The target is an anti-sigma factor antagonist.

Target sequence: MPLHIETGEEKTVVTIAGEMTIYTAAELKQALTPLLYRQQELELDLSQVSEMDSAGLQLLLAAKKTALQGGYPLHLVMHSHAVLDALELCQLATFFGDPTLIPHPDHA

Starting antibody Fv, with each chain numbered sequentially: VH: EVQLVESGGGLVQPGGSLRLSCAASGFTLLFFGMHWVRQAPGKGLEWVASILPILELTSYADSVKGRFTISADTSKNTAYLQMNSLRAEDTAVYYCARGPWIFESSRSRGDGFAYWGQGTLVTVSS VL: DIQMTQSPSSLSASVGDRVTITCRASQSIRNYLAWYQQKPGKAPKLLIYSASSLQSGVPSRFSGSRSGTDFTLTISSLQPEDFATYYCQQSYRGNTFGQGTKVEIK

Nothing here has been tested at the bench: the structures, and every effect on binding, are computed.

The first mutant combines heavy-chain Y115S with light-chain Y32D, and is predicted to bind about as well as its parent, the starting design. Heavy-chain Y115 lies against target D106 and hydrogen-bonds to it, whereas serine makes no lasting contact. Light-chain Y32 hydrogen-bonds to target E41 and H75 and rests on P73, whereas aspartate only grazes H75. The contacts do not explain why these losses cost so little. The parent is kept.

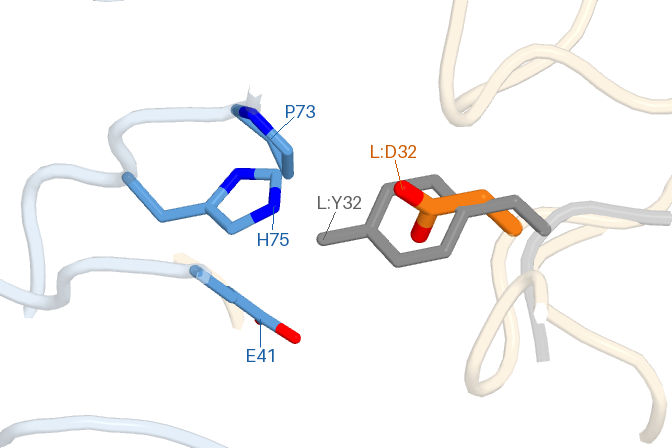
Light-chain Y32D beside target E41, P73 and H75, with the old side chain gray, the new one orange and target residues blue. Each close-up shows one of several predicted models, with close polar atoms joined by dashes; the description keeps to bonds found in a majority of the models.

With heavy-chain L55W and light-chain R93Q, computed binding goes down. In CDR-H2, L55 sits against the helical target residues L61, K64 and K65, with a backbone hydrogen bond to K65. Tryptophan extends to L68 but loses that bond, perhaps because its bulk displaces the loop. In CDR-L3, glutamine gives up the arginine's hydrogen bonds to target G71 and Y72. Either change could be responsible, and neither is retained.

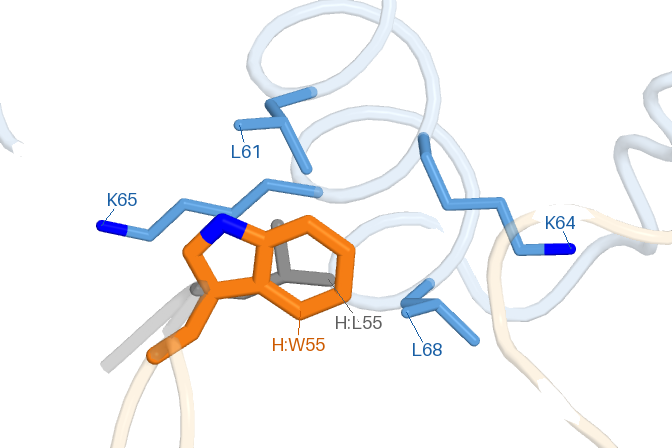
Heavy-chain L55W with target L61, K64, K65 and L68.

Heavy-chain L52Y and L57V together give a predicted gain. Tyrosine settles against target L68, which the leucine scarcely reached, and valine keeps the contacts with L68 and Q69 while adding K65. A larger residue at one position and a smaller one at the other may fit CDR-H2 more closely to the helix. In CDR-H3, heavy-chain E104 also gains a salt bridge to target K64. This mutant becomes the parent.

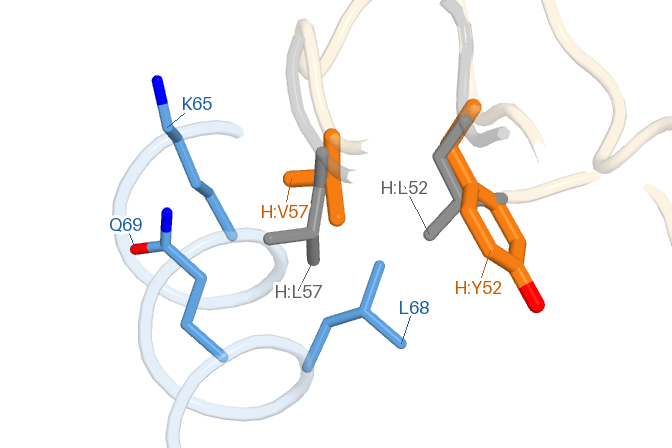
Heavy-chain L57V and L52Y with target K65, L68 and Q69.

The pairing of heavy-chain V57Q and light-chain R30T is computed to be unfavorable. Glutamine adds a hydrogen bond to target Q69, while threonine replaces the arginine's salt bridges to target E10 and E41 with a hydrogen bond to E41. The antibody shifts on the target, and heavy-chain L55 and E104 lose their bonds to target K65 and K64, respectively. The new polar contacts apparently do not make up for those lost, and the parent stands.

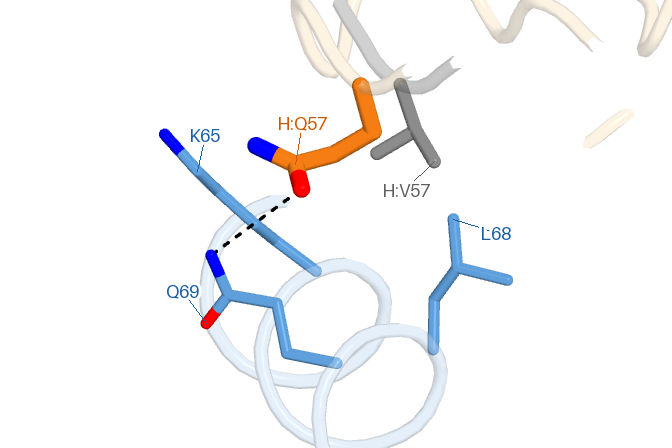
Heavy-chain V57Q with target K65, L68 and Q69.

Heavy-chain I54F with light-chain R93N produces a large predicted loss. In the parent, heavy-chain I54 touches target L61 and light-chain R93 touches G71. The mutant cannot be placed reliably on the target, so its contacts are unknown. A rigid ring may crowd the space beside L61, but the asparagine could equally be at fault. Both changes are discarded.

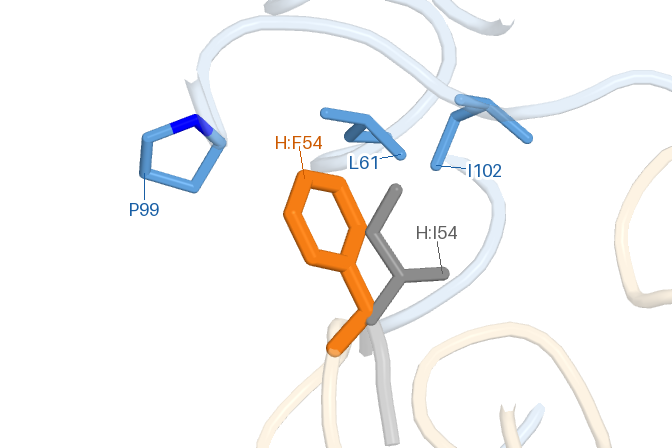
Heavy-chain I54F with target L61, P99 and I102.

A mutant carrying heavy-chain F103L and light-chain R93S is predicted to bind better. In CDR-H3, F103 contacts target L57, L61 and L87; leucine contacts L61 and L76 and preserves the backbone hydrogen bond to H79. Serine forms a hydrogen bond to the backbone of target G71. Heavy-chain E104 loses its salt bridge, while heavy-chain S106 now pairs backbone to backbone with target L76. The smaller leucine may help the loop lie along this strand, although its contribution cannot be separated from the serine's. Both changes pass into the new parent.

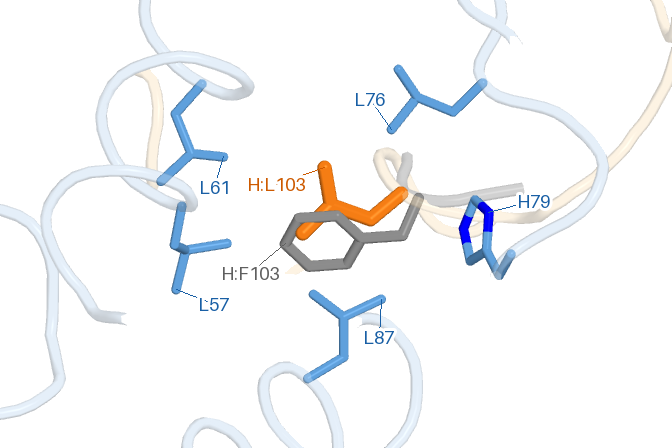
Heavy-chain F103L with target L57, L61, L76, H79 and L87.

Heavy-chain T28L and I102V leave computed binding essentially unchanged. Leucine reaches target T94 from a CDR-H1 position that had no stable contact. Valine keeps the isoleucine's backbone hydrogen bond to target K64 and also lies against that residue. These added contacts bring no evident benefit, and the parent remains.

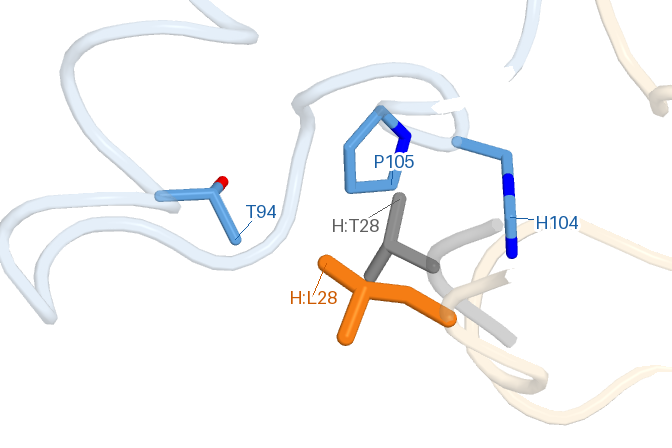
Heavy-chain T28L with target T94, H104 and P105.

Restoring two starting residues, through heavy-chain V57L and light-chain S93R, makes computed binding fall. Leucine loses the valine's contact with target K65. Arginine regains target Y72 but lacks the serine's hydrogen bond to the G71 backbone. At least one of the two shorter side chains therefore seems to suit its site better, and both stay.

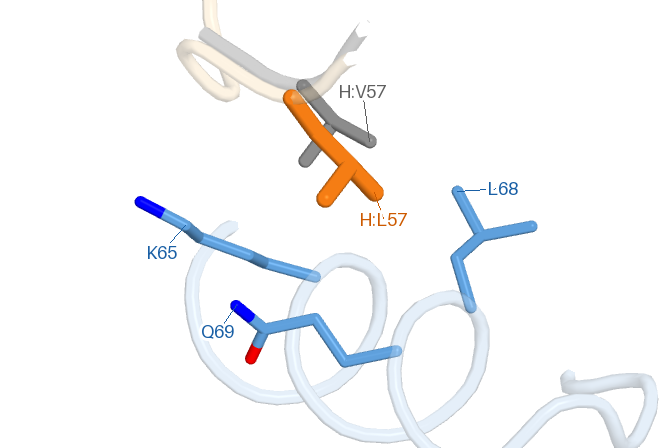
Heavy-chain V57L with target K65, L68 and Q69.

Heavy-chain Y52L with R107P is predicted to be severely damaging. Leucine still contacts target L68, but proline abolishes the arginine's salt bridge to target E43 and its contact with V77, both on strands. Proline also restricts the backbone and could distort CDR-H3. The binding orientation moves, and heavy-chain V57 leaves target Q69. The blame cannot be divided between the changes, and neither is adopted.

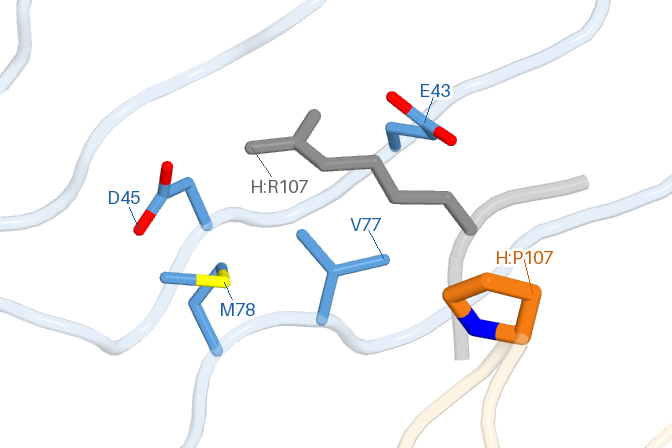
Heavy-chain R107P with target E43, D45, V77 and M78.

For heavy-chain I102Q with light-chain S93H, computed binding goes down sharply. Glutamine retains the backbone hydrogen bond to target K64, and histidine the bond to G71, so the local contacts explain little. However, heavy-chain L55 loses both its contact and its hydrogen bond with target K65. A longer, polar residue at heavy-chain 102 may disturb the neighboring loop in a way that valine does not, though the histidine may also contribute. The parent is unchanged.

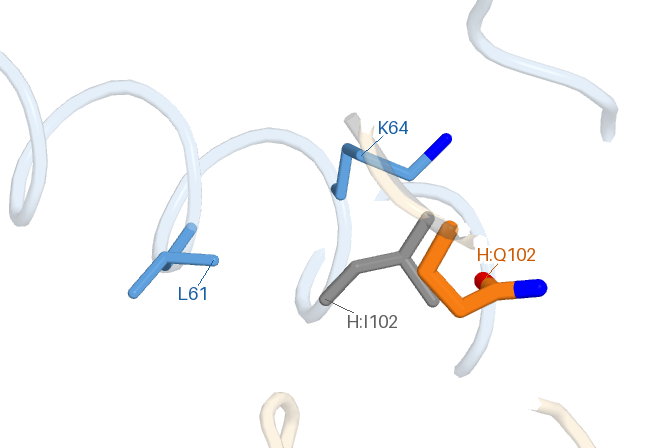
Heavy-chain I102Q with target L61 and K64.

Heavy-chain W101N and A114L are jointly predicted to be advantageous. Asparagine gives up the tryptophan's contact with target L87 and only brushes Q91, while neither residue at heavy-chain 114 holds a contact with the target. The new bonds appear elsewhere in CDR-H3: the S105 backbone to target H79, and S106 to target H75. This suggests an indirect effect on the shape of the loop. The mutant takes over as parent.

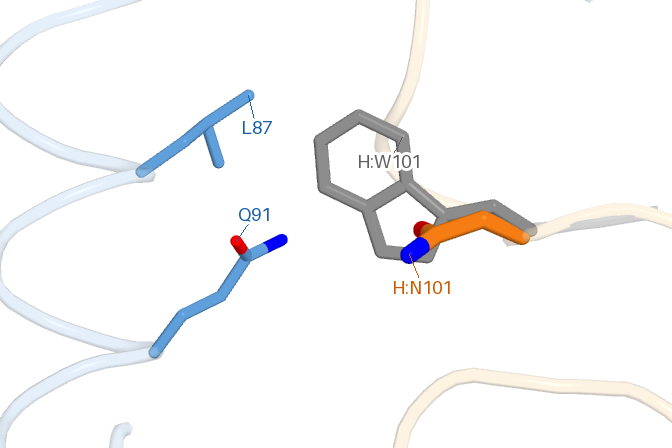
Heavy-chain W101N with target L87 and Q91.

Combining heavy-chain L55F and S105N brings a large predicted loss. Like tryptophan before it, phenylalanine reaches target L68 but forfeits the backbone hydrogen bond to K65. Asparagine trades the serine's contact and backbone bond with target H79 for a contact with V77. Both larger side chains may push their loops out of hydrogen-bonding position, and neither is carried forward.

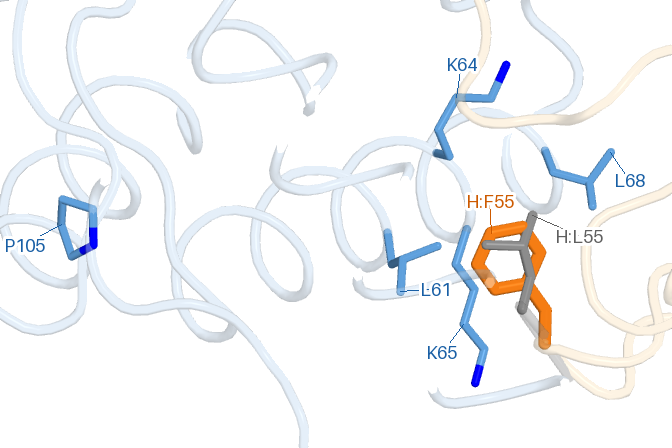
Heavy-chain L55F with target L61, K64, K65, L68 and P105.

Heavy-chain I102V with light-chain S53T is predicted to be tolerated, with no clear gain or loss. Valine again preserves the interactions with target K64, although heavy-chain L55 loses some contact with K65. Neither serine nor threonine engages the target from CDR-L2. Isoleucine and valine thus appear interchangeable at heavy-chain 102, and the parent is retained.

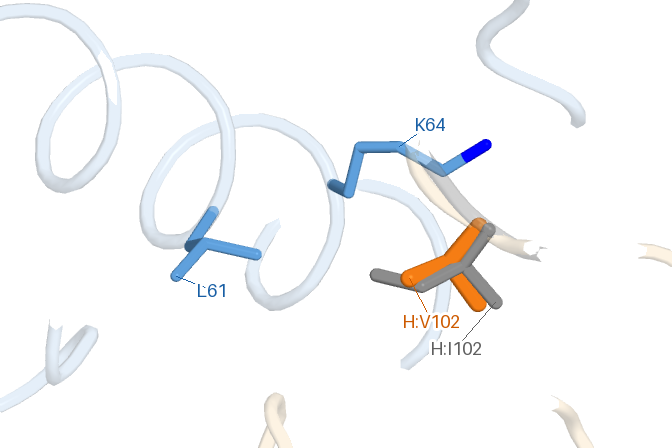
Heavy-chain I102V with target L61 and K64.

With heavy-chain G112V and light-chain R30S, computed binding stays about level. Heavy-chain 112 has no persistent target contact in either form. Serine loses the salt bridge to target E41 and barely reaches E10, but it also removes a positive charge near target K11. These effects may offset each other, which would suggest that the earlier loss with light-chain R30T did not come simply from removing the arginine. The parent is not replaced.

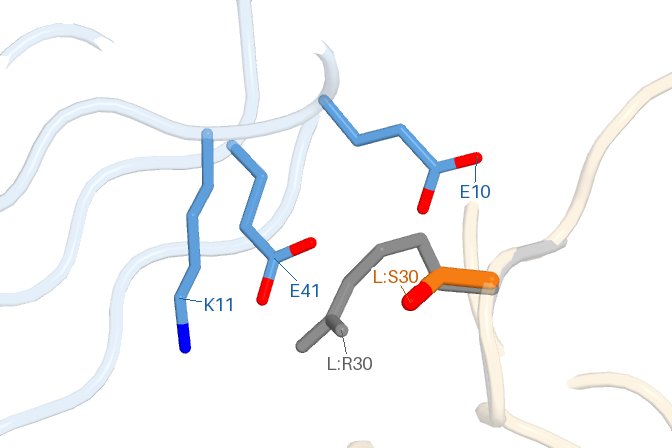
Light-chain R30S with target E10, K11 and E41.

The mutant with heavy-chain Y52L and L55D is predicted to bind far worse. In the parent, these residues cover target L68, L61 and the adjacent lysines; the mutant yields no dependable model of the complex. Aspartate might seem a good partner for K64 and K65, but it lacks the nonpolar surface to cover L61 and the lysines' hydrocarbon stems. The loss of tyrosine may add to the damage, and both changes are rejected.

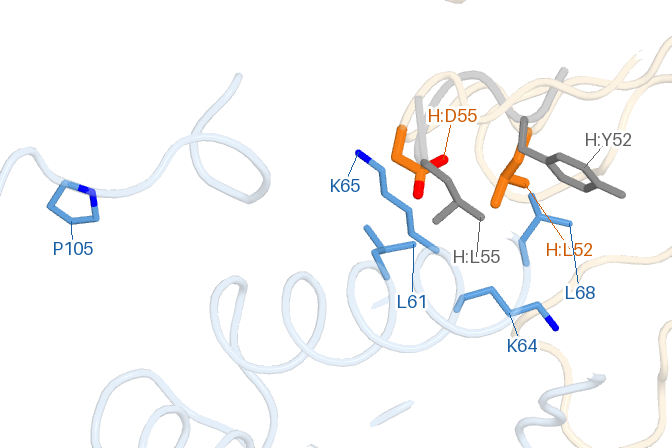
Heavy-chain L55D and Y52L with target L61, K64, K65, L68 and P105.

The best design carries heavy-chain L52Y, L57V, W101N, F103L and A114L with light-chain R93S, and is predicted to bind far better than the starting antibody, through a confidently modelled interface.

Its sequence is: VH: EVQLVESGGGLVQPGGSLRLSCAASGFTLLFFGMHWVRQAPGKGLEWVASIYPILEVTSYADSVKGRFTISADTSKNTAYLQMNSLRAEDTAVYYCARGPNILESSRSRGDGFLYWGQGTLVTVSS VL: DIQMTQSPSSLSASVGDRVTITCRASQSIRNYLAWYQQKPGKAPKLLIYSASSLQSGVPSRFSGSRSGTDFTLTISSLQPEDFATYYCQQSYSGNTFGQGTKVEIK

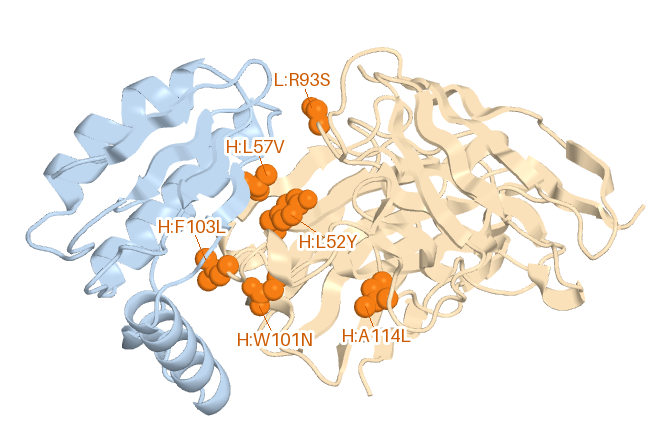
The final complex, with the target pale blue, the binder pale orange and side chains that differ from the start shown as orange spheres.

Because every mutant carries two changes, preferences at single positions remain inferences. Against the target helix from L61 to Q69, the predictions favor closely fitted, largely nonpolar residues: heavy-chain Y52, I54, L55 and V57, with isoleucine or valine at 102. Along the target's H75 to H79 stretch, they favor leucine at heavy-chain 103, which also meets target L61 and L87, and small serines at 105 and 106 that allow backbone hydrogen bonds. Heavy-chain R107 supplies a positive charge opposite target E43, and a serine at light-chain 93 suits the backbone of target G71. The side chains at light-chain 30 and 32 and heavy-chain 115 appear more dispensable.

The predictions weigh against aromatic residues at heavy-chain 54 or 55, aspartate at 55, glutamine at 57 or 102, asparagine at 105 and proline at 107. Overall, they favor side chains that let the loops keep their backbone hydrogen bonds to the target over bulkier ones that merely touch more of it.